An aspartate on one of the target's helices is the landmark of this site, offering both its carboxylate and its backbone for hydrogen bonds. The target is a bifunctional lytic transglycosylase/amino acid ABC transporter substrate-binding protein from Pseudomonas, possibly just one domain of it, and the binder is a nanobody. All structures and binding effects described here are computed, and none is measured.

Target sequence: MQHNGRIVLSMILGALLATGTSHASSEAPVRIGFLEFPPFSYLDAQQQPQGSMLAFAKRLAEQAGLSVELTPYPPARLYHNLATGTTELTLGATGNPAISAHVLTGKEVIGWIDLRLYFRTGQAAPQLPQDLRGKRLLLIHGFTYWAPEARQLLDDPSLQLRLSKAHGHLAAIELLQRERSDYLLAYQPPVEEALAHSGQPALQGLTLHSLPVSLLLSRHSPRADELLARLEHAYSELKASGELQQWRQRMHLRTEQQASD

Starting nanobody, numbered sequentially rather than by an antibody scheme: QVQLVESGGGLVQAGGSLRLSCAASGSISDIDTMGWYRQAPGKQRELVATILGLGPLNYADSVKGRFTISRDNAKNTVYLQMNSLKPEDTAVYYCRHLKDGDYEITAYWGQGTQVTVSS

Predicted starting complex, target first:
């Protein structure tokens, strides 16, 4: 019985090799989350993302051939969104236990920011923790204060701290200056930005913890490893060209760790 | 008002394990700190462990590697898994909710649960 090899030519091969991927033509923007943290990141009066750190993030992504989508979040929500992959990237402080298992951390430290205990000029610096006993401590609404030295104060009920919070750094500074609190626990950059624009008197402070700032990529992004590798390579290119130094000057970031007080 | 109910305490031999639970009557926010504290007879209440959001913040040195704090947001419950228990762990264990409100931060305490570790 003659059987032609036409079954062979049924050319069914295509069925097993039909793997066309229509996604190779373009990439989705990198989903970048940020905090209200002037002057590094904030929304302007027109609700547009602004700030020197966001400008650097956009430049870094451009160097890597990536577009970006910038979304503001309260701190706890940003940490949650990194832990789920809703946010793929932030430029932020490393060491947060709430997210450390959920992020890849870039090798390069972009700079350092300080968590400080502020007090009115003319007071003696407190001896910690004993001079805080029974005192009023003001916090900024929405921040989680996860650094160990902050937790040593906030988690110790024997200090009998009277805890309160302000909505925004200017409000906090005004309350402190008007003696409505004894101390303010806050990050240096937004406090100094608010002081510079408000005409309020200077404050003194102790640095409790210096926090390194790095790329933080959500492990729950299916492209996390690729994004980190590309962004780190772009970072090294900006460093080699000298452009990175210009960005660090614009951001007024320290490039070396400072010992805490 | 937040009410906290601890459970899971009891008598256990050294080397044993217990799991403490703390059920909150209201929701636990991602910015609230939850914690376990203990007080042995004649001693001051001391920190055991704290958790904020998705991760542990702090452990007392005496319990590191033996105790684990965790939380279940769907159940508004915080847990303390206690392994390799020692007679020195004998104390009343208290749950603390440090609730972060709009303008105030308020501490709430449970009634405590007794843990007794016999040799």

That aspartate is the target's Asp155, met by the binder's Tyr37, Leu47 and Thr50. Nearby, CDR1 and CDR2 reach the target's Thr144, Trp146 and Arg151, while CDR3 runs along a target strand from Leu163 to Lys165. Each candidate mutates the working design, the best so far, and is compared with it.

## Candidate 1: position 31

Ile31→Tyr replaces a CDR1 residue that only grazes the target's Ala76, Gly142 and Thr144. Predicted affinity rises, and Tyr31 enters the working design.

The tyrosine rests against Ala76 and Gly142, and the binder's Ile105 gains contact with target Lys165. The closer fit may help, though this comparison alone cannot show that size is what matters.

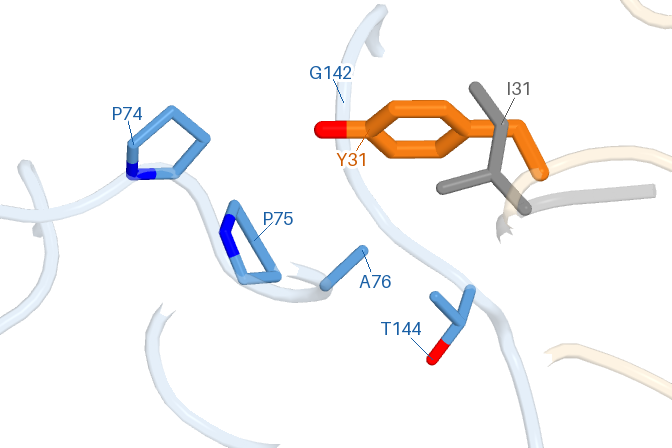
Ile31→Tyr near target Ala76, Gly142 and Thr144, with the old side chain gray, the new one orange and target residues blue. Dashes in these pictures mark polar contacts in a single prediction; only those that persist from model to model count as bonds in the text.

## Candidate 2: positions 52 and 103

Leu52→Pro/Tyr103→Ile alters two loops. In CDR2, Leu52 lies against the target's Thr144. In CDR3, Tyr103 leans on target His167 and shares a backbone hydrogen bond with Lys165. By the model, this candidate is far less likely to bind, and it is dropped.

No reliable bound structure emerges. Proline could distort CDR2, and a β-branched isoleucine could disturb the backbone pairing, but the two effects cannot be separated.

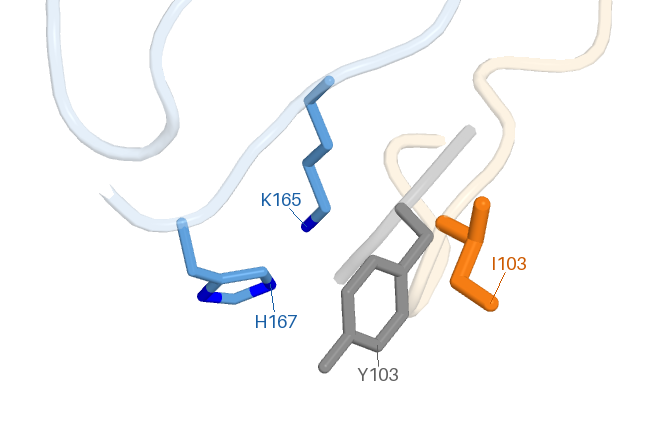
Tyr103→Ile beside the target's Lys165 and His167.

## Candidate 3: position 96

Arg96→Lys changes a CDR3 residue that hydrogen-bonds to the backbone of target Leu154. The mutation is predicted to diminish binding sharply, so Arg96 stays.

The model cannot place this variant with confidence. Since lysine keeps the positive charge, arginine's longer reach or its flat array of hydrogen-bond donors is probably what counts.

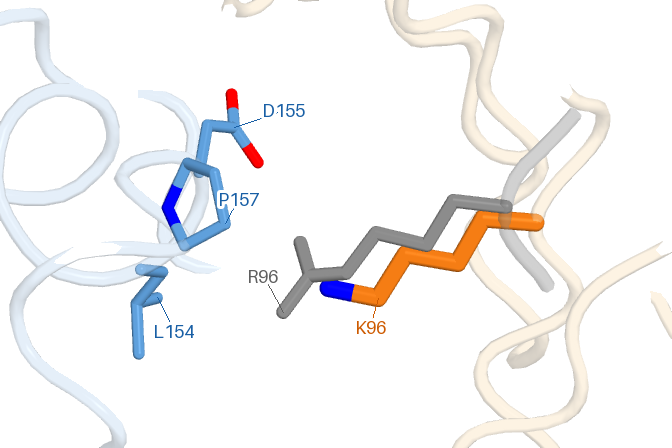
Arg96→Lys near the target's Leu154, Asp155 and Pro157.

## Candidate 4: position 103

Tyr103→Asn puts a small amide in place of the binder's ring, which sits against target His167 while its backbone pairs with Lys165. Predicted affinity holds about level, and the working design keeps tyrosine.

Asn103 only brushes Ser164, Lys165 and His167. The binder's Asp100 and Ile105 stop packing against Lys165, while its Leu54 gains contact with target His80. These shifts may offset one another, and the ring appears dispensable here.

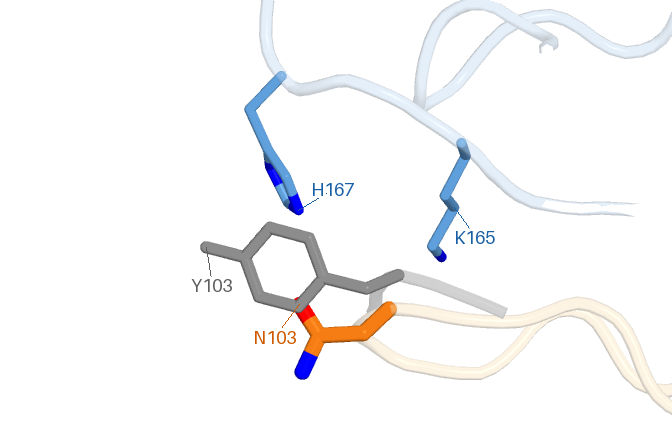
Tyr103→Asn with target Lys165 and His167.

## Candidate 5: positions 52 and 96

Leu52→Tyr/Arg96→Leu changes the binder's contact with target Thr144 together with its hydrogen bond to the Leu154 backbone. Predicted affinity falls steeply, and neither mutation is kept.

The complex has no trustworthy arrangement. A leucine side chain cannot donate a hydrogen bond, so losing arginine could be enough, as it is in candidate 3. The tyrosine's own effect remains unknown.

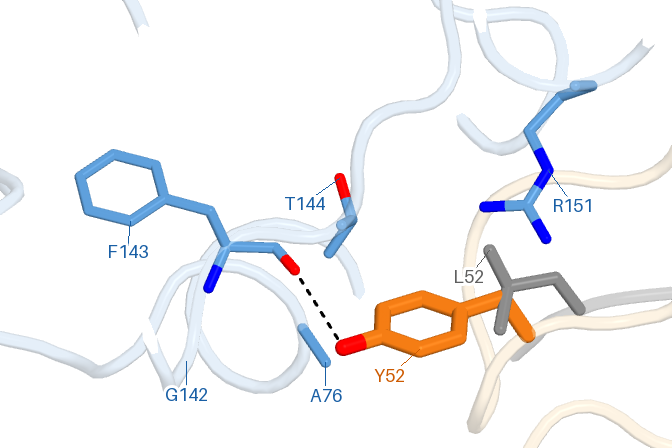
Leu52→Tyr among target residues including Gly142, Phe143, Thr144 and Arg151.

## Candidate 6: position 31

Tyr31→Asn exchanges the CDR1 ring lying against target Ala76 and Gly142 for a short polar side chain. The model finds this candidate more likely to bind, and Asn31 is carried forward.

Asparagine makes only glancing contact with Ala76, Gly142 and Thr144, much as isoleucine does, so contacts do not explain the gain. Both replacements carry a polar group, which may suit a partly exposed position better than a purely hydrophobic side chain.

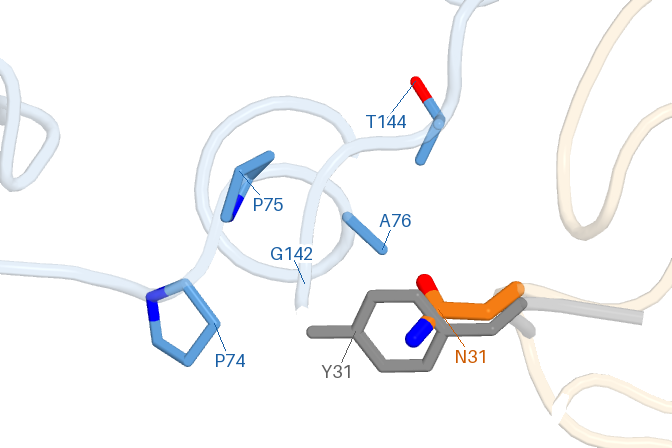
Tyr31→Asn near the target's Ala76, Gly142 and Thr144.

## Candidate 7: positions 98 and 103

Leu98→Glu/Tyr103→Gln makes CDR3 more polar. Leu98 now lightly touches target Leu154 and Leu163, and Tyr103 still meets Lys165 and His167. The pair is predicted to diminish binding greatly and is set aside.

Glu98 skims Leu163, and Gln103 keeps the backbone bond to Lys165 but loses the packing with His167. The binder's Asp100 gains a hydrogen bond to target His141, while its Gly101 loses one to Lys165. A charge beside leucines may be costly, though either mutation could be responsible.

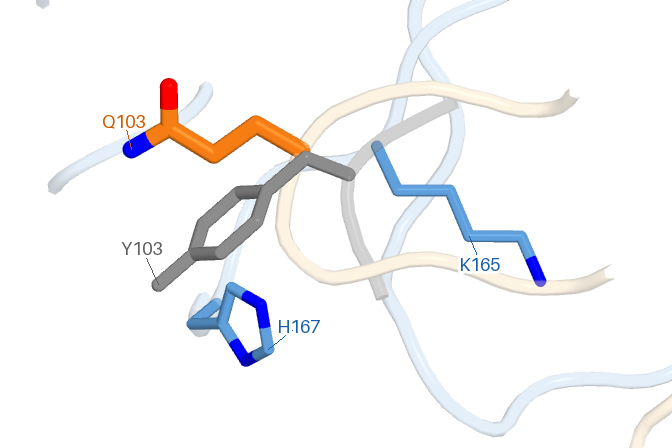
Tyr103→Gln, one mutation of the pair, beside target Lys165 and His167.

## Candidate 8: position 33

Thr33→Val swaps a hydroxyl for a methyl on a CDR1 residue that hydrogen-bonds to the target's Arg151. This variant is much less likely to bind, by the model, and threonine remains.

The prediction settles on no convincing complex. Valine has nearly the same shape as threonine, which points to the missing hydroxyl as the cause.

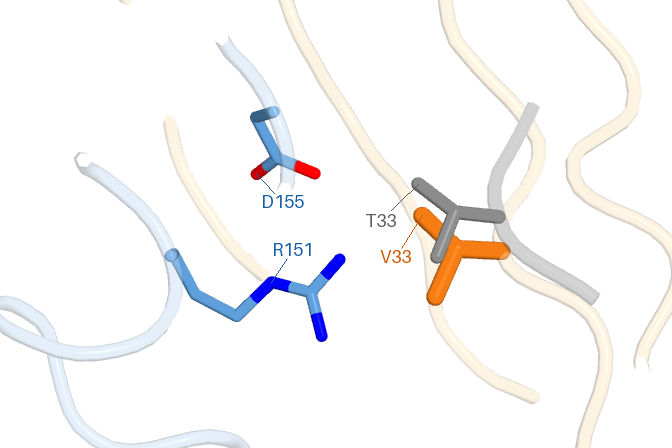
Thr33→Val next to the target's Arg151 and Asp155.

## Candidate 9: position 103

Tyr103→Gln now comes alone, at the binder residue that pairs with target Lys165 and rests on His167. Predicted affinity falls, and the working design is unchanged.

Gln103 keeps only faint contact with Lys165, and the binder's Asp100 no longer packs against that lysine. Asparagine loses similar contacts without penalty, so they do not fully explain the result. The drop is smaller than in candidate 7, suggesting that Glu98 adds a cost there.

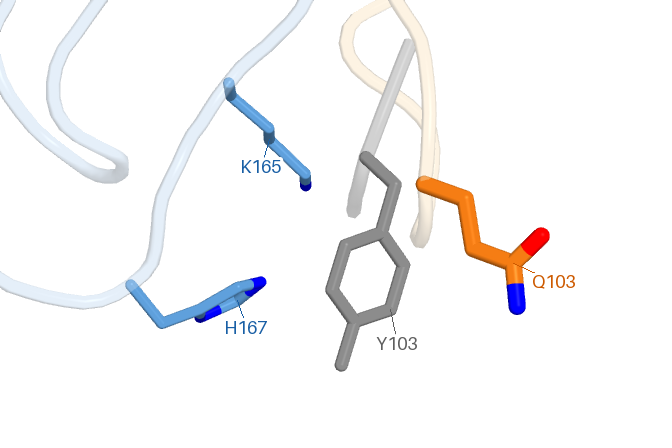
The single mutation Tyr103→Gln with target Lys165 and His167.

## Candidate 10: positions 54 and 98

Leu54→Met/Leu98→Phe replaces a CDR2 leucine that sits against target His80 and a CDR3 leucine at the edge of target Leu154 and Leu163. Predicted affinity plunges, and both leucines stay.

No dependable binding mode is found. Phenylalanine may be too bulky at position 98, but the methionine could also be at fault.

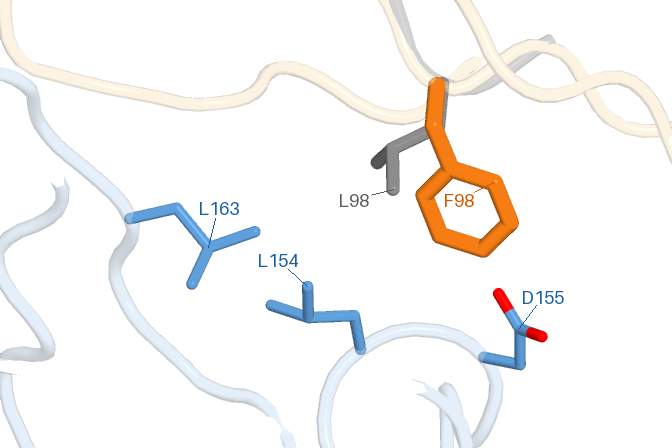
Leu98→Phe, laid onto the earlier design's pose, near target Leu154, Asp155 and Leu163.

## Candidate 11: position 56

Pro56→Tyr enlarges a CDR2 residue that just reaches the target's Pro97 and Ala98. The model rates the result far less likely to bind, so proline is retained.

Tyr56 does press against Pro97 and Arg151, so added contact is no guarantee of a better design. Proline's restricted backbone may hold CDR2 in a shape that fits the target.

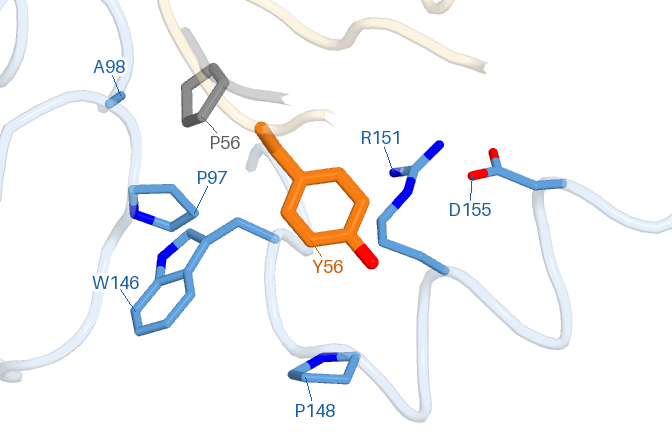
Pro56→Tyr among target residues including Pro97, Ala98, Trp146 and Arg151.

## Candidate 12: positions 54 and 102

Leu54→Phe/Asp102→Gly changes the CDR2 residue lying against target His80 and a CDR3 residue whose backbone hydrogen-bonds to target His167. Together they are predicted to boost binding strongly, and both join the working design.

Phe54 keeps the contact with His80, while Gly102 only grazes Lys165 and His167. CDR2 engages more fully: Pro56 forms a backbone hydrogen bond with target Ala98, Leu57 meets Thr144, and Asn58 meets Arg151. CDR3 gives up the bond from Gly101 to Lys165, along with the packing of Tyr103 against His167 and Ile105 against Leu139. An aromatic ring may suit the histidine, and glycine may let CDR3 relax, but neither can be credited alone.

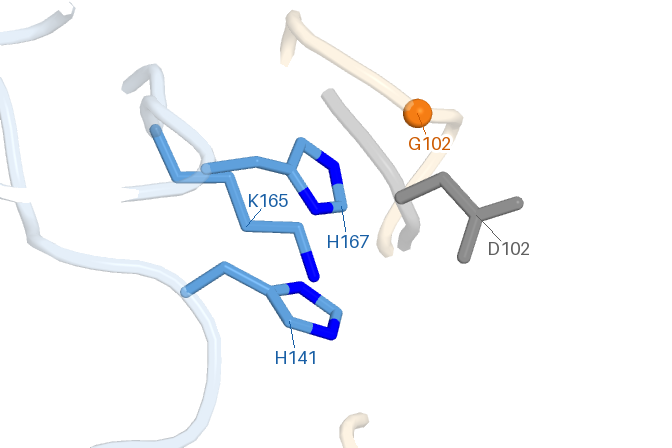
Asp102→Gly near the target's His141, Lys165 and His167.

## Candidate 13: position 105

Ile105→Tyr alters a CDR3 residue that pairs its backbone with target Leu163 and lies along Leu163 and Ser164. Predicted affinity is essentially unchanged, and isoleucine stays.

Tyr105 preserves those interactions and also reaches Lys165, to which the binder's Gly102 gains a backbone hydrogen bond. The shared backbone pairing probably matters more than the choice between these side chains.

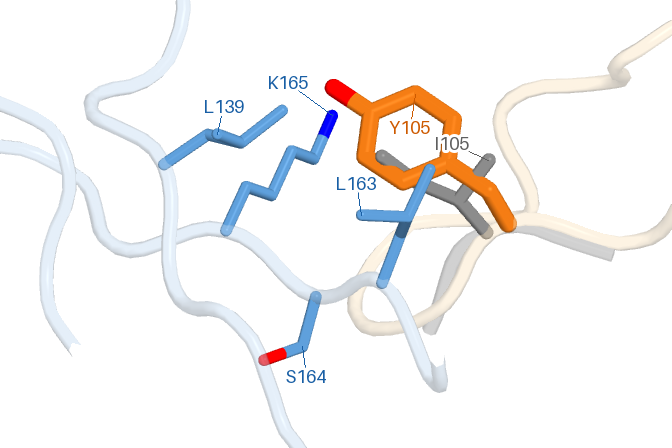
Ile105→Tyr alongside target Leu139, Leu163, Ser164 and Lys165.

## Candidate 14: position 54

Phe54→Gln replaces the binder's ring against target His80 with a flexible amide. The change is predicted to diminish binding, so Phe54 is kept.

Glutamine makes little contact with His80. This suggests that the histidine favors a broad nonpolar partner, though it does not establish that phenylalanine beats leucine.

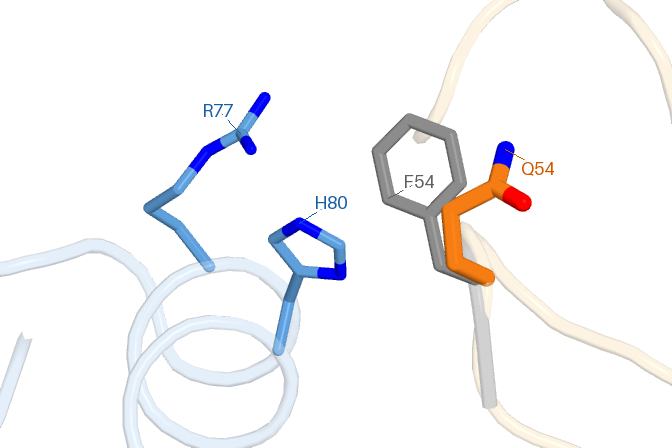
Phe54→Gln beside the target's Arg77 and His80.

## What the predictions favor

The best design overall is candidate 12, which carries Ile31→Asn/Leu54→Phe/Asp102→Gly. It has a confidently modelled interface and is predicted to be far more likely to bind than the starting nanobody.

Final sequence: QVQLVESGGGLVQAGGSLRLSCAASGSISDNDTMGWYRQAPGKQRELVATILGFGPLNYADSVKGRFTISRDNAKNTVYLQMNSLKPEDTAVYYCRHLKDGGYEITAYWGQGTQVTVSS

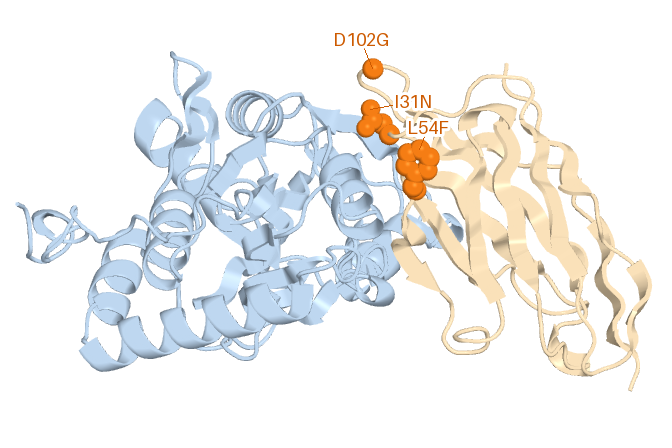
The final complex, with the target pale blue, the binder pale orange and side chains that differ from the start as orange spheres.

In this model, the binder's Tyr37, Thr50 and Asn58 hydrogen-bond to target Asp155, with Leu47 alongside and Trp109 against target Pro157. CDR2 supplies nonpolar surface: Phe54 meets His80, Pro56 meets Pro97 and Ala98, and Leu52 and Leu57 cover Thr144, with Leu57 extending to Trp146 and Arg151. The binder's Tyr103 and Ile105 pair through their backbones with the target strand, and its Asp30 and Asp100 form salt bridges with Arg77 and Lys165.

The predictions favor a polar residue at binder position 31, a rigid proline at 56, and phenylalanine at 54 combined with glycine at 102. They also favor keeping Thr33 and Arg96, although neither is among the final model's main contacts. Positions 103 and 105 allow some latitude, accepting asparagine and tyrosine respectively, but glutamine is disfavored at 54 and 103. Leu52 and Leu98 are changed only within pairs that fare poorly, so keeping them is the cautious choice. Above all, the predictions argue against assuming that a similar side chain is a safe swap, or that a larger one helps because it touches more of the target.